User: The target is a polymerase nucleotidyl transferase domain-containing protein from Candidatus Uhrbacteria, possibly just one domain of it, and the binder is a nanobody.

Target: MTINEIRNRTKPVFAVNNVTFAGVFGSVARGEGTPSSDIDLLVALRGRRSLLDLIRLQRELEEVLQHRVDLIPIDSLHPRVKPQAMAELCDIYGQRPAL

Starting nanobody: QVQLQESGGGLVMTGGSLRLSCAVSGRTFSIKVMAWFRQAPGKEREFVSGMSWRMRLTYSADSVKDRFTISRDKTKNTVYLQMNSLKPEDTAVYYCAAGKIRLFIFPLTPEDIDYWGQGTQVTVSS

Here is the predicted structure of the unmutated complex.
Amino acid sequence: MTINEIRNRTKPVFAVNNVTFAGVFGSVARGEGTPSSDIDLLVALRGRRSLLDLIRLQRELEEVLQHRVDLIPIDSLHPRVKPQAMAELCDIYGQRPAL
Amino acid sequence: QVQLQESGGGLVMTGGSLRLSCAVSGRTFSIKVMAWFRQAPGKEREFVSGMSWRMRLTYSADSVKDRFTISRDKTKNTVYLQMNSLKPEDTAVYYCAAGKIRLFIFPLTPEDIDYWGQGTQVTVSS
Repeated sequence: MTINEIRNRTKPVFAVNNVTFAGVFGSVARGEGTPSSDIDLLVALRGRRSLLDLIRLQRELEEVLQHRVDLIPIDSLHPRVKPQAMAELCDIYGQRPAL
Repeated sequence: QVQLQESGGGLVMTGGSLRLSCAVSGRTFSIKVMAWFRQAPGKEREFVSGMSWRMRLTYSADSVKDRFTISRDKTKNTVYLQMNSLKPEDTAVYYCAAGKIRLFIFPLTPEDIDYWGQGTQVTVSS
């Protein structure tokens, strides 16, 4: 599955779920993905979110992508990890938050 | 369903190096993070270094970040801890650890861990 396919399929889901930014990283972002590869997504959301909200978003993304999705909120990353993540990231939705 | 087996511990002089290995077997598709913890005598088990299983993200505790490096060999399903410039305070039992947590957090705590190895002793002499 290509980055453009991911971008197109996920856009409606992000739009209705208060997502302000999303990017792909891992093997798919490097162009090394296989048909069975999980899709690793980093997201920023507006407002408060519960664990249940994140689980629902992950499941909606898995439905439109037909792949397992690892959904990582940017706010859950340690400040020393964020630069590594952003350096590997391929943007698919919205605008990058300030570091 | 996941088995972790450490190796590579031993006795080393101050300033020396060791490379710990952790063989990972079983149902590894459920693993999201791998880490090394250590426990010195009379102390609680503490986080040393961690990595995301399928991503290139790593994080090491401040006390070791310039000296220890976690890495993975994809072909052997093995996680490594390269320990350089060893000090006597690094003496501890080192544990390989694996977690299935959905949210990516560093540093990890023991509560984040679902599977533990048996531990390997590292002793740094002066």

Where is the site?

Reply: It spans target strands bearing Phe25, Asp40, Asp70 and Ile72, loops bearing Asp38, Leu77, His78 and Arg80, and helical residues including Arg30, Ser76, Val81, Gln84, Ala85 and Glu88. Numbering is sequential along each chain, without an antibody scheme. All structures and binding outcomes here are computed, not measured. Each trial is compared with the template, the best design so far.

User: What does lysine in place of the binder's Tyr59 do?

Reply: The variant is expected to be a weaker binder and is set aside. In CDR2, Tyr59 hydrogen-bonds to target His78 and lies against His78, Arg80 and Val81. Lysine yields no reliable pose, perhaps because it removes the ring and brings positive charge near Arg80.

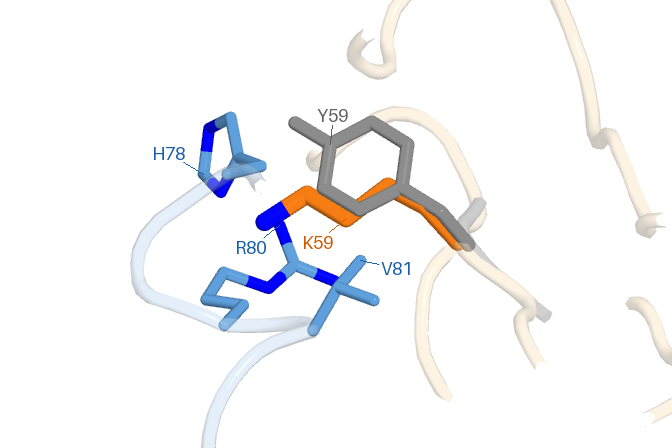
Lysine in place of Tyr59, overlaid on the template's pose near His78, Arg80 and Val81, with the old side chain gray, the new orange and target residues blue. In every panel, a dashed line is a polar contact in that particular model; the discussion ignores those that don't recur across predictions.

User: And glycine in place of Phe106, in CDR3?

Reply: This is expected to be a much stronger binder and becomes the template. Phenylalanine rested on target Val81, whereas glycine only grazes His78 and Val81. Binder Phe104 leaves Ile72 and Leu77, Leu103 gains contact with Asp70 and Ile72, and Thr58 gains a hydrogen bond to Gln84. Removing the ring may let the loop settle better.

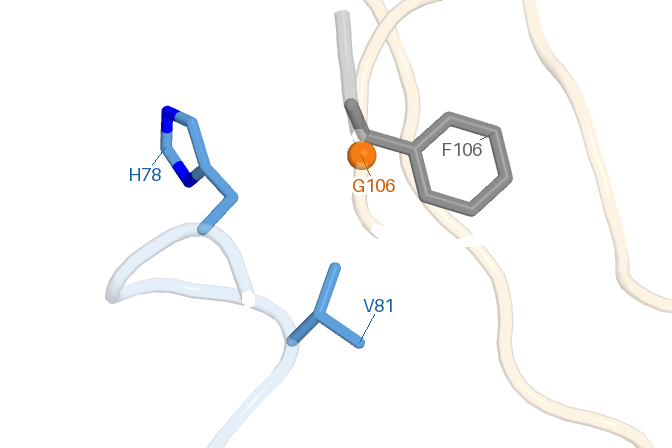
Glycine in place of Phe106, near target His78 and Val81.

User: What about leucine in place of Arg54 with proline in place of Leu57?

Reply: A much weaker binder is expected, so neither is kept. In CDR2, Arg54 forms salt bridges with target Asp38, Asp40 and Asp70, while Leu57 touches Phe25, Val81, Gln84 and Ala85. The variant has no dependable pose. Lost charge pairing or proline's backbone constraint could be responsible.

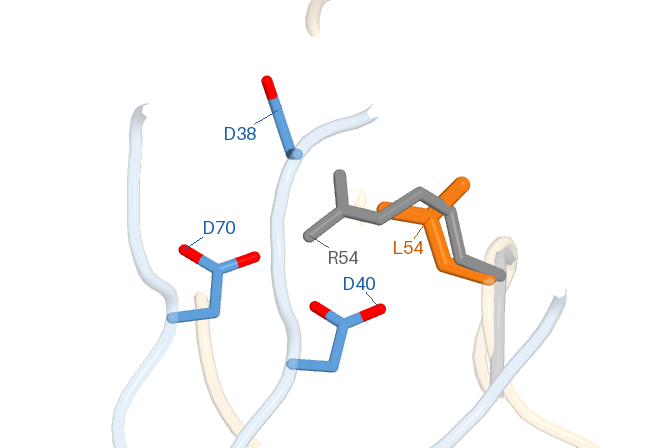
Leucine in place of Arg54, overlaid on the template's pose near target Asp38, Asp40 and Asp70.

User: How does arginine in place of Ile105 fare?

Reply: It is expected to make a stronger binder and is carried forward. Both CDR3 residues lie against target Ser76 and Leu77 and share a backbone hydrogen bond with His78, so the local contacts do not explain the gain. Elsewhere, binder Arg56 and Tyr59 gain hydrogen bonds to Glu88 and His78 respectively, while Thr58 loses one to Gln84.

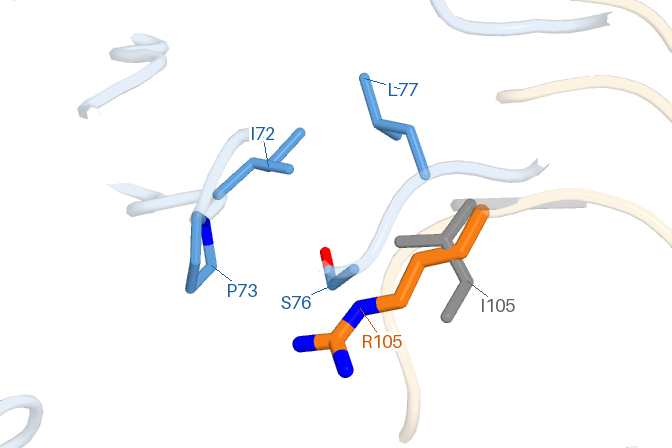
Arginine in place of Ile105, near target Ile72, Pro73, Ser76 and Leu77.

User: And arginine in place of Gly106?

Reply: That variant is expected to be a much weaker binder, and glycine stays. Glycine just brushes target His78 and Val81, and no credible pose emerges with arginine. There may be too little room for a long side chain.

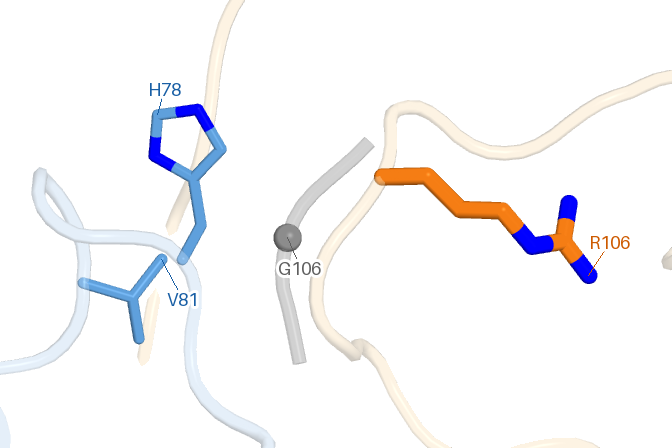
Arginine in place of Gly106, overlaid on the template's pose near target His78 and Val81.

User: What happens with glutamine in place of Tyr59?

Reply: The expectation is a much weaker binder, so the template stands. Tyrosine now hydrogen-bonds to both target His78 and Arg80. With glutamine the pose shifts, and the new residue touches Ser50 and Leu51 and hydrogen-bonds to the backbone of Arg49 and Leu51. Polar groups apparently cannot replace the ring.

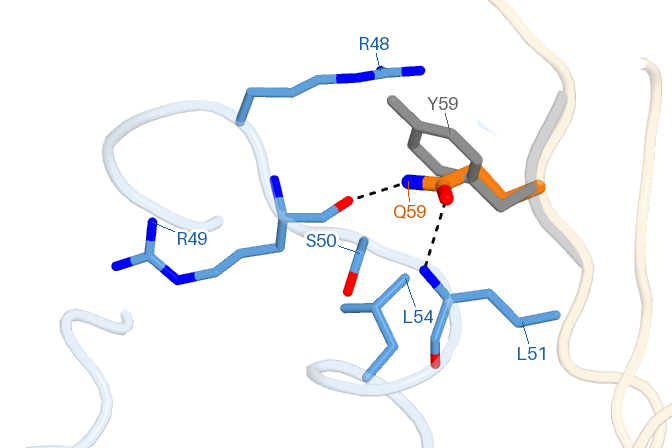
Glutamine in place of Tyr59, with the old binder overlaid on the new pose near target Arg49, Ser50 and Leu51.

User: What about valine in place of Leu57 with leucine in place of Phe104?

Reply: Together they are expected to give a much weaker binder and are dropped. Valine retains Leu57's contacts with target Val81, Gln84 and Ala85, but Leu104 only skims Leu77 and Val81, where phenylalanine sat against Val81. Binder Met55 also loses Ile72. Smaller side chains may fill this surface less well, though neither substitution is isolated.

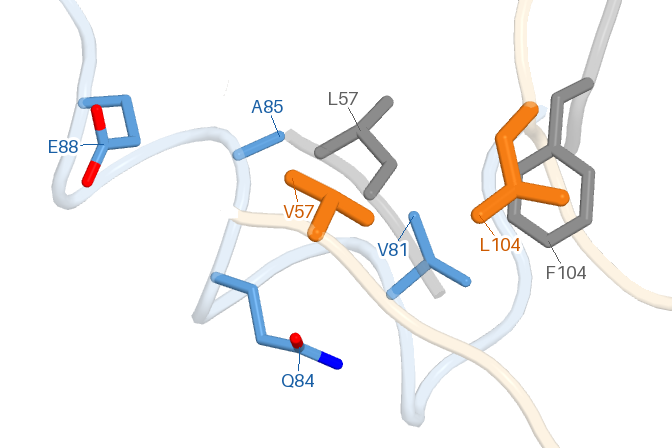
Valine in place of Leu57 and leucine in place of Phe104, with target Val81, Gln84, Ala85 and Glu88.

User: And tyrosine in place of Gly106?

Reply: It is expected to be a much weaker binder and is discarded. Glycine's light touch on target His78 and Val81 gives way to an uncertain pose. Phenylalanine, arginine and tyrosine all trail glycine, suggesting a need for space or backbone flexibility.

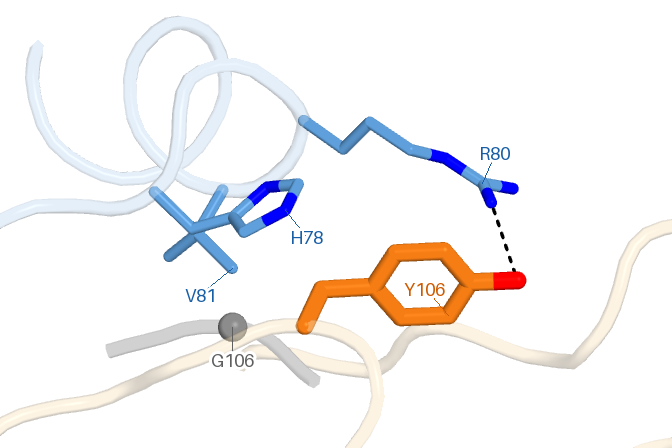
Tyrosine in place of Gly106, near target His78, Arg80 and Val81.

User: How about alanine in place of Leu57 with glycine in place of Phe104?

Reply: The pair is expected to make a much weaker binder, leaving the template unchanged. Both original side chains cover target Val81, and without them no reliable pose appears. Lost hydrophobic packing is a plausible cause, but the individual effects cannot be separated.

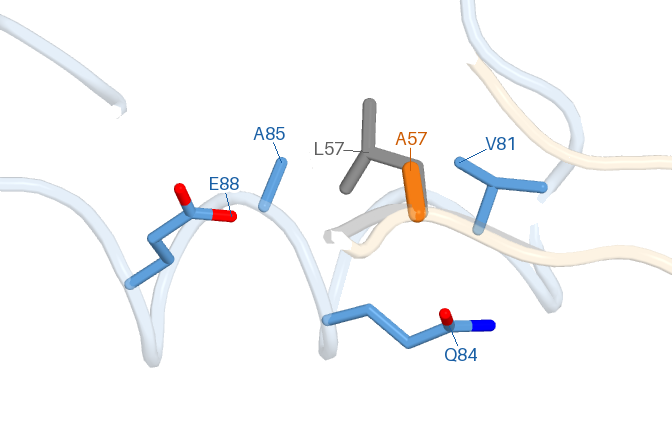
Alanine in place of Leu57, overlaid on the template's pose near target Val81, Gln84, Ala85 and Glu88.

User: What does asparagine in place of Arg105 do?

Reply: It is expected to be about as strong a binder, and arginine is retained. Asparagine preserves the contacts with target Ser76 and Leu77 and the backbone bond to His78, adding a hydrogen bond to Ser76's backbone. Positive charge seems unnecessary here, and polarity may be what both offer over isoleucine.

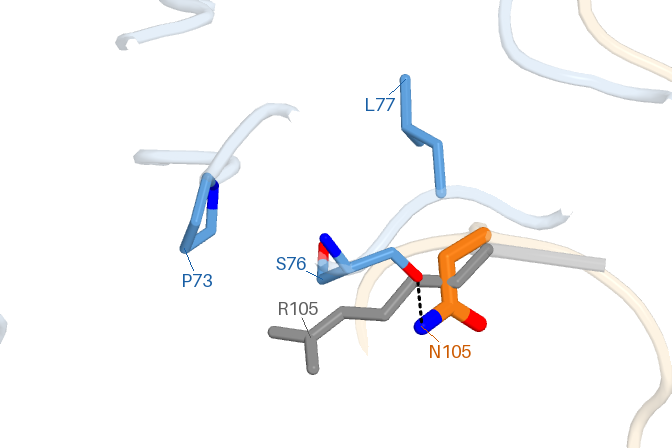
Asparagine in place of Arg105, near target Pro73, Ser76 and Leu77.

User: And arginine in place of Leu103?

Reply: A much weaker binder is expected, so leucine remains. This CDR3 leucine rests on target Asp70 and Ile72. Arginine might have paired with Asp70, but the nanobody adopts a different pose in which Arg103 merely grazes Leu52. A compact nonpolar side chain seems to fit better.

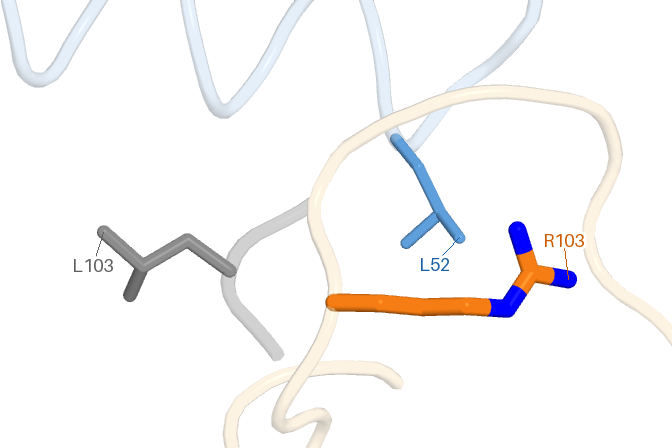
Arginine in place of Leu103, with the old binder overlaid on the new pose near target Leu52.

User: What about arginine in place of Tyr59?

Reply: This is expected to be a much weaker binder and is not kept. Tyrosine's ring sits against target His78, Arg80 and Val81, while arginine leaves the pose unresolved. Repulsion from Arg80 may contribute, but neutral glutamine also fared poorly, pointing to the missing ring.

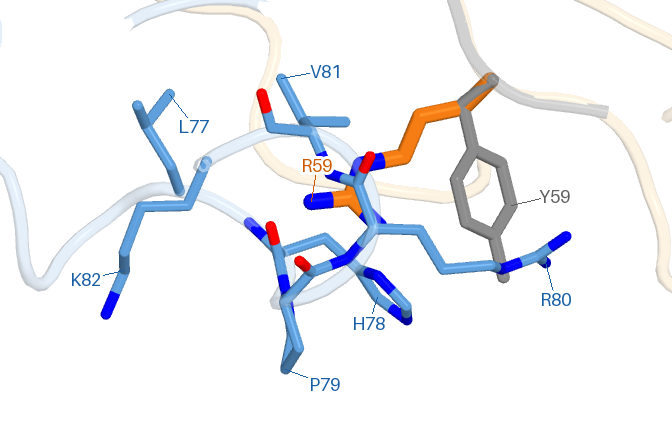
Arginine in place of Tyr59, overlaid on the template's pose near target His78, Arg80 and Val81.

User: And valine in place of Arg54?

Reply: Valine is expected to give a much weaker binder, so arginine stays. The salt bridges to target Asp38, Asp40 and Asp70 disappear, leaving faint contact with Gly26, Arg30 and Asp40. This single substitution suggests that the acidic cluster needs a positive partner.

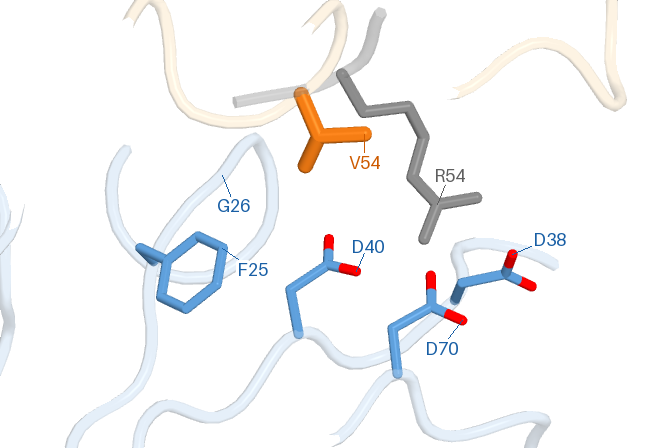
Valine in place of Arg54, near target Gly26, Asp38, Asp40 and Asp70.

User: How does valine in place of Lys32, in CDR1, turn out?

Reply: The variant is expected to be a much weaker binder and is set aside. Lysine forms a salt bridge with target Asp70, whereas short, uncharged valine makes no lasting contact. Arg54 alone apparently does not satisfy the cluster.

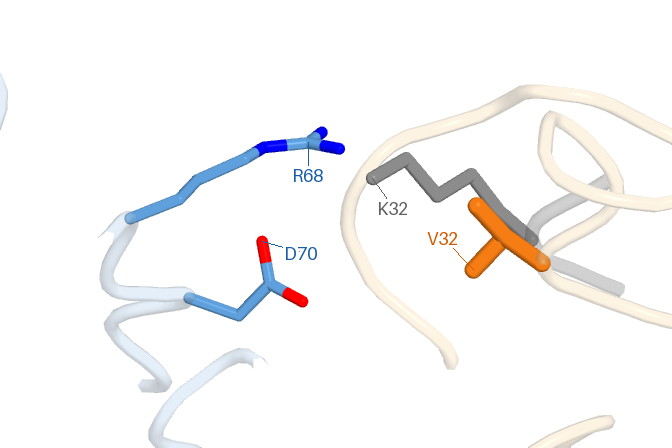
Valine in place of Lys32, near target Arg68 and Asp70.

User: What about isoleucine in place of Met55 with glutamate in place of Pro110?

Reply: This is expected to be a stronger binder and becomes the template. In CDR2, methionine touched target Phe25 and Ile72, and isoleucine touches Phe25 and Asp40. CDR3 position 110 makes no consistent contact with either residue in place, and binder Arg56 loses its hydrogen bond to Glu88. The contacts do not explain the gain, and neither substitution can be credited alone.

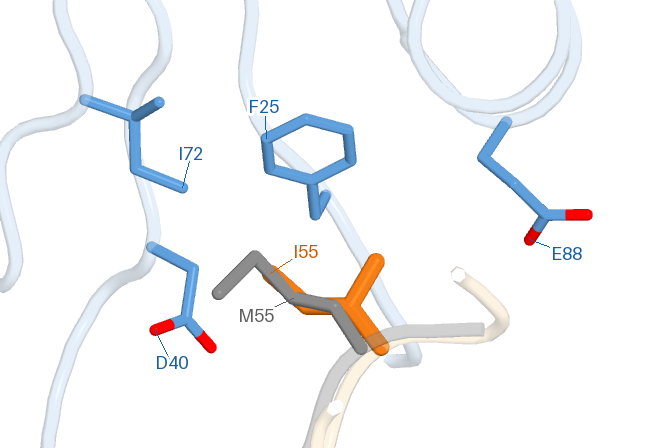
Isoleucine in place of Met55, near target Phe25, Asp40, Ile72 and Glu88.

User: And lysine in place of Arg56 with phenylalanine in place of Tyr59?

Reply: An about equally strong binder is expected, so the template is unchanged. Lysine keeps this CDR2 position's contact with target Glu88 without arginine's close approach to the like-charged Arg30. Phenylalanine loses the hydrogen bonds but still lies against His78, Arg80 and Val81. The ring seems to matter more than the hydroxyl, although the substitutions could offset each other.

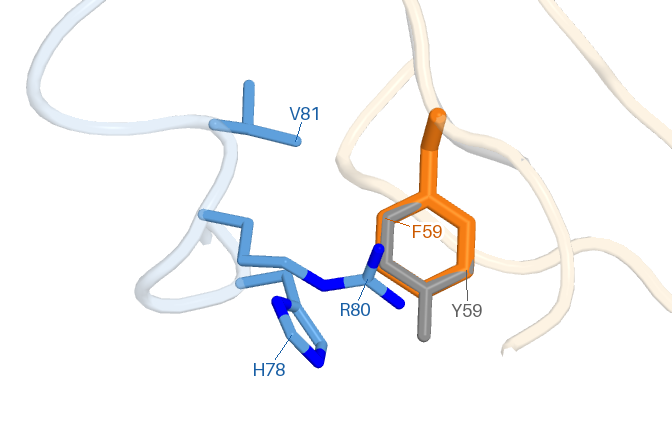
Phenylalanine in place of Tyr59, near target His78, Arg80 and Val81.

User: Which design is best overall?

Reply: The one carrying Ile55, Arg105, Gly106 and Glu110. It is expected to be a much stronger binder than the start, and its interface is predicted with confidence.

Final nanobody: QVQLQESGGGLVMTGGSLRLSCAVSGRTFSIKVMAWFRQAPGKEREFVSGMSWRIRLTYSADSVKDRFTISRDKTKNTVYLQMNSLKPEDTAVYYCAAGKIRLFRGPLTEEDIDYWGQGTQVTVSS

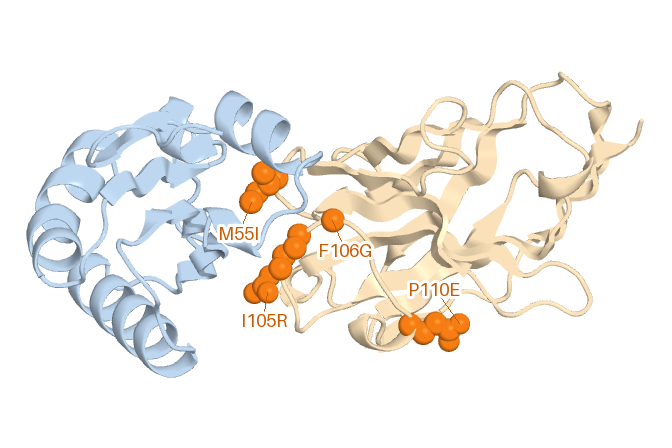
The final complex, with the target pale blue, the binder pale orange and side chains that differ from the start as orange spheres.

User: What does this target want from a binder?

Reply: The predictions favor positive side chains at binder positions 32 and 54, facing the target's Asp38, Asp40 and Asp70, and an aromatic ring at 59 against His78, Arg80 and Val81. They also favor hydrophobic packing from Ile55 on Phe25, Leu103 beside Asp70, and Leu57 and Phe104 around Val81, though only Leu103 was changed alone. In CDR3, they prefer glycine at 106 and a polar residue at 105, whose backbone bonds to His78. They argue against bulk at 106, nonpolar replacements at 32 or 54, losing the ring at 59, arginine at 103, and shrinking 57 and 104 together.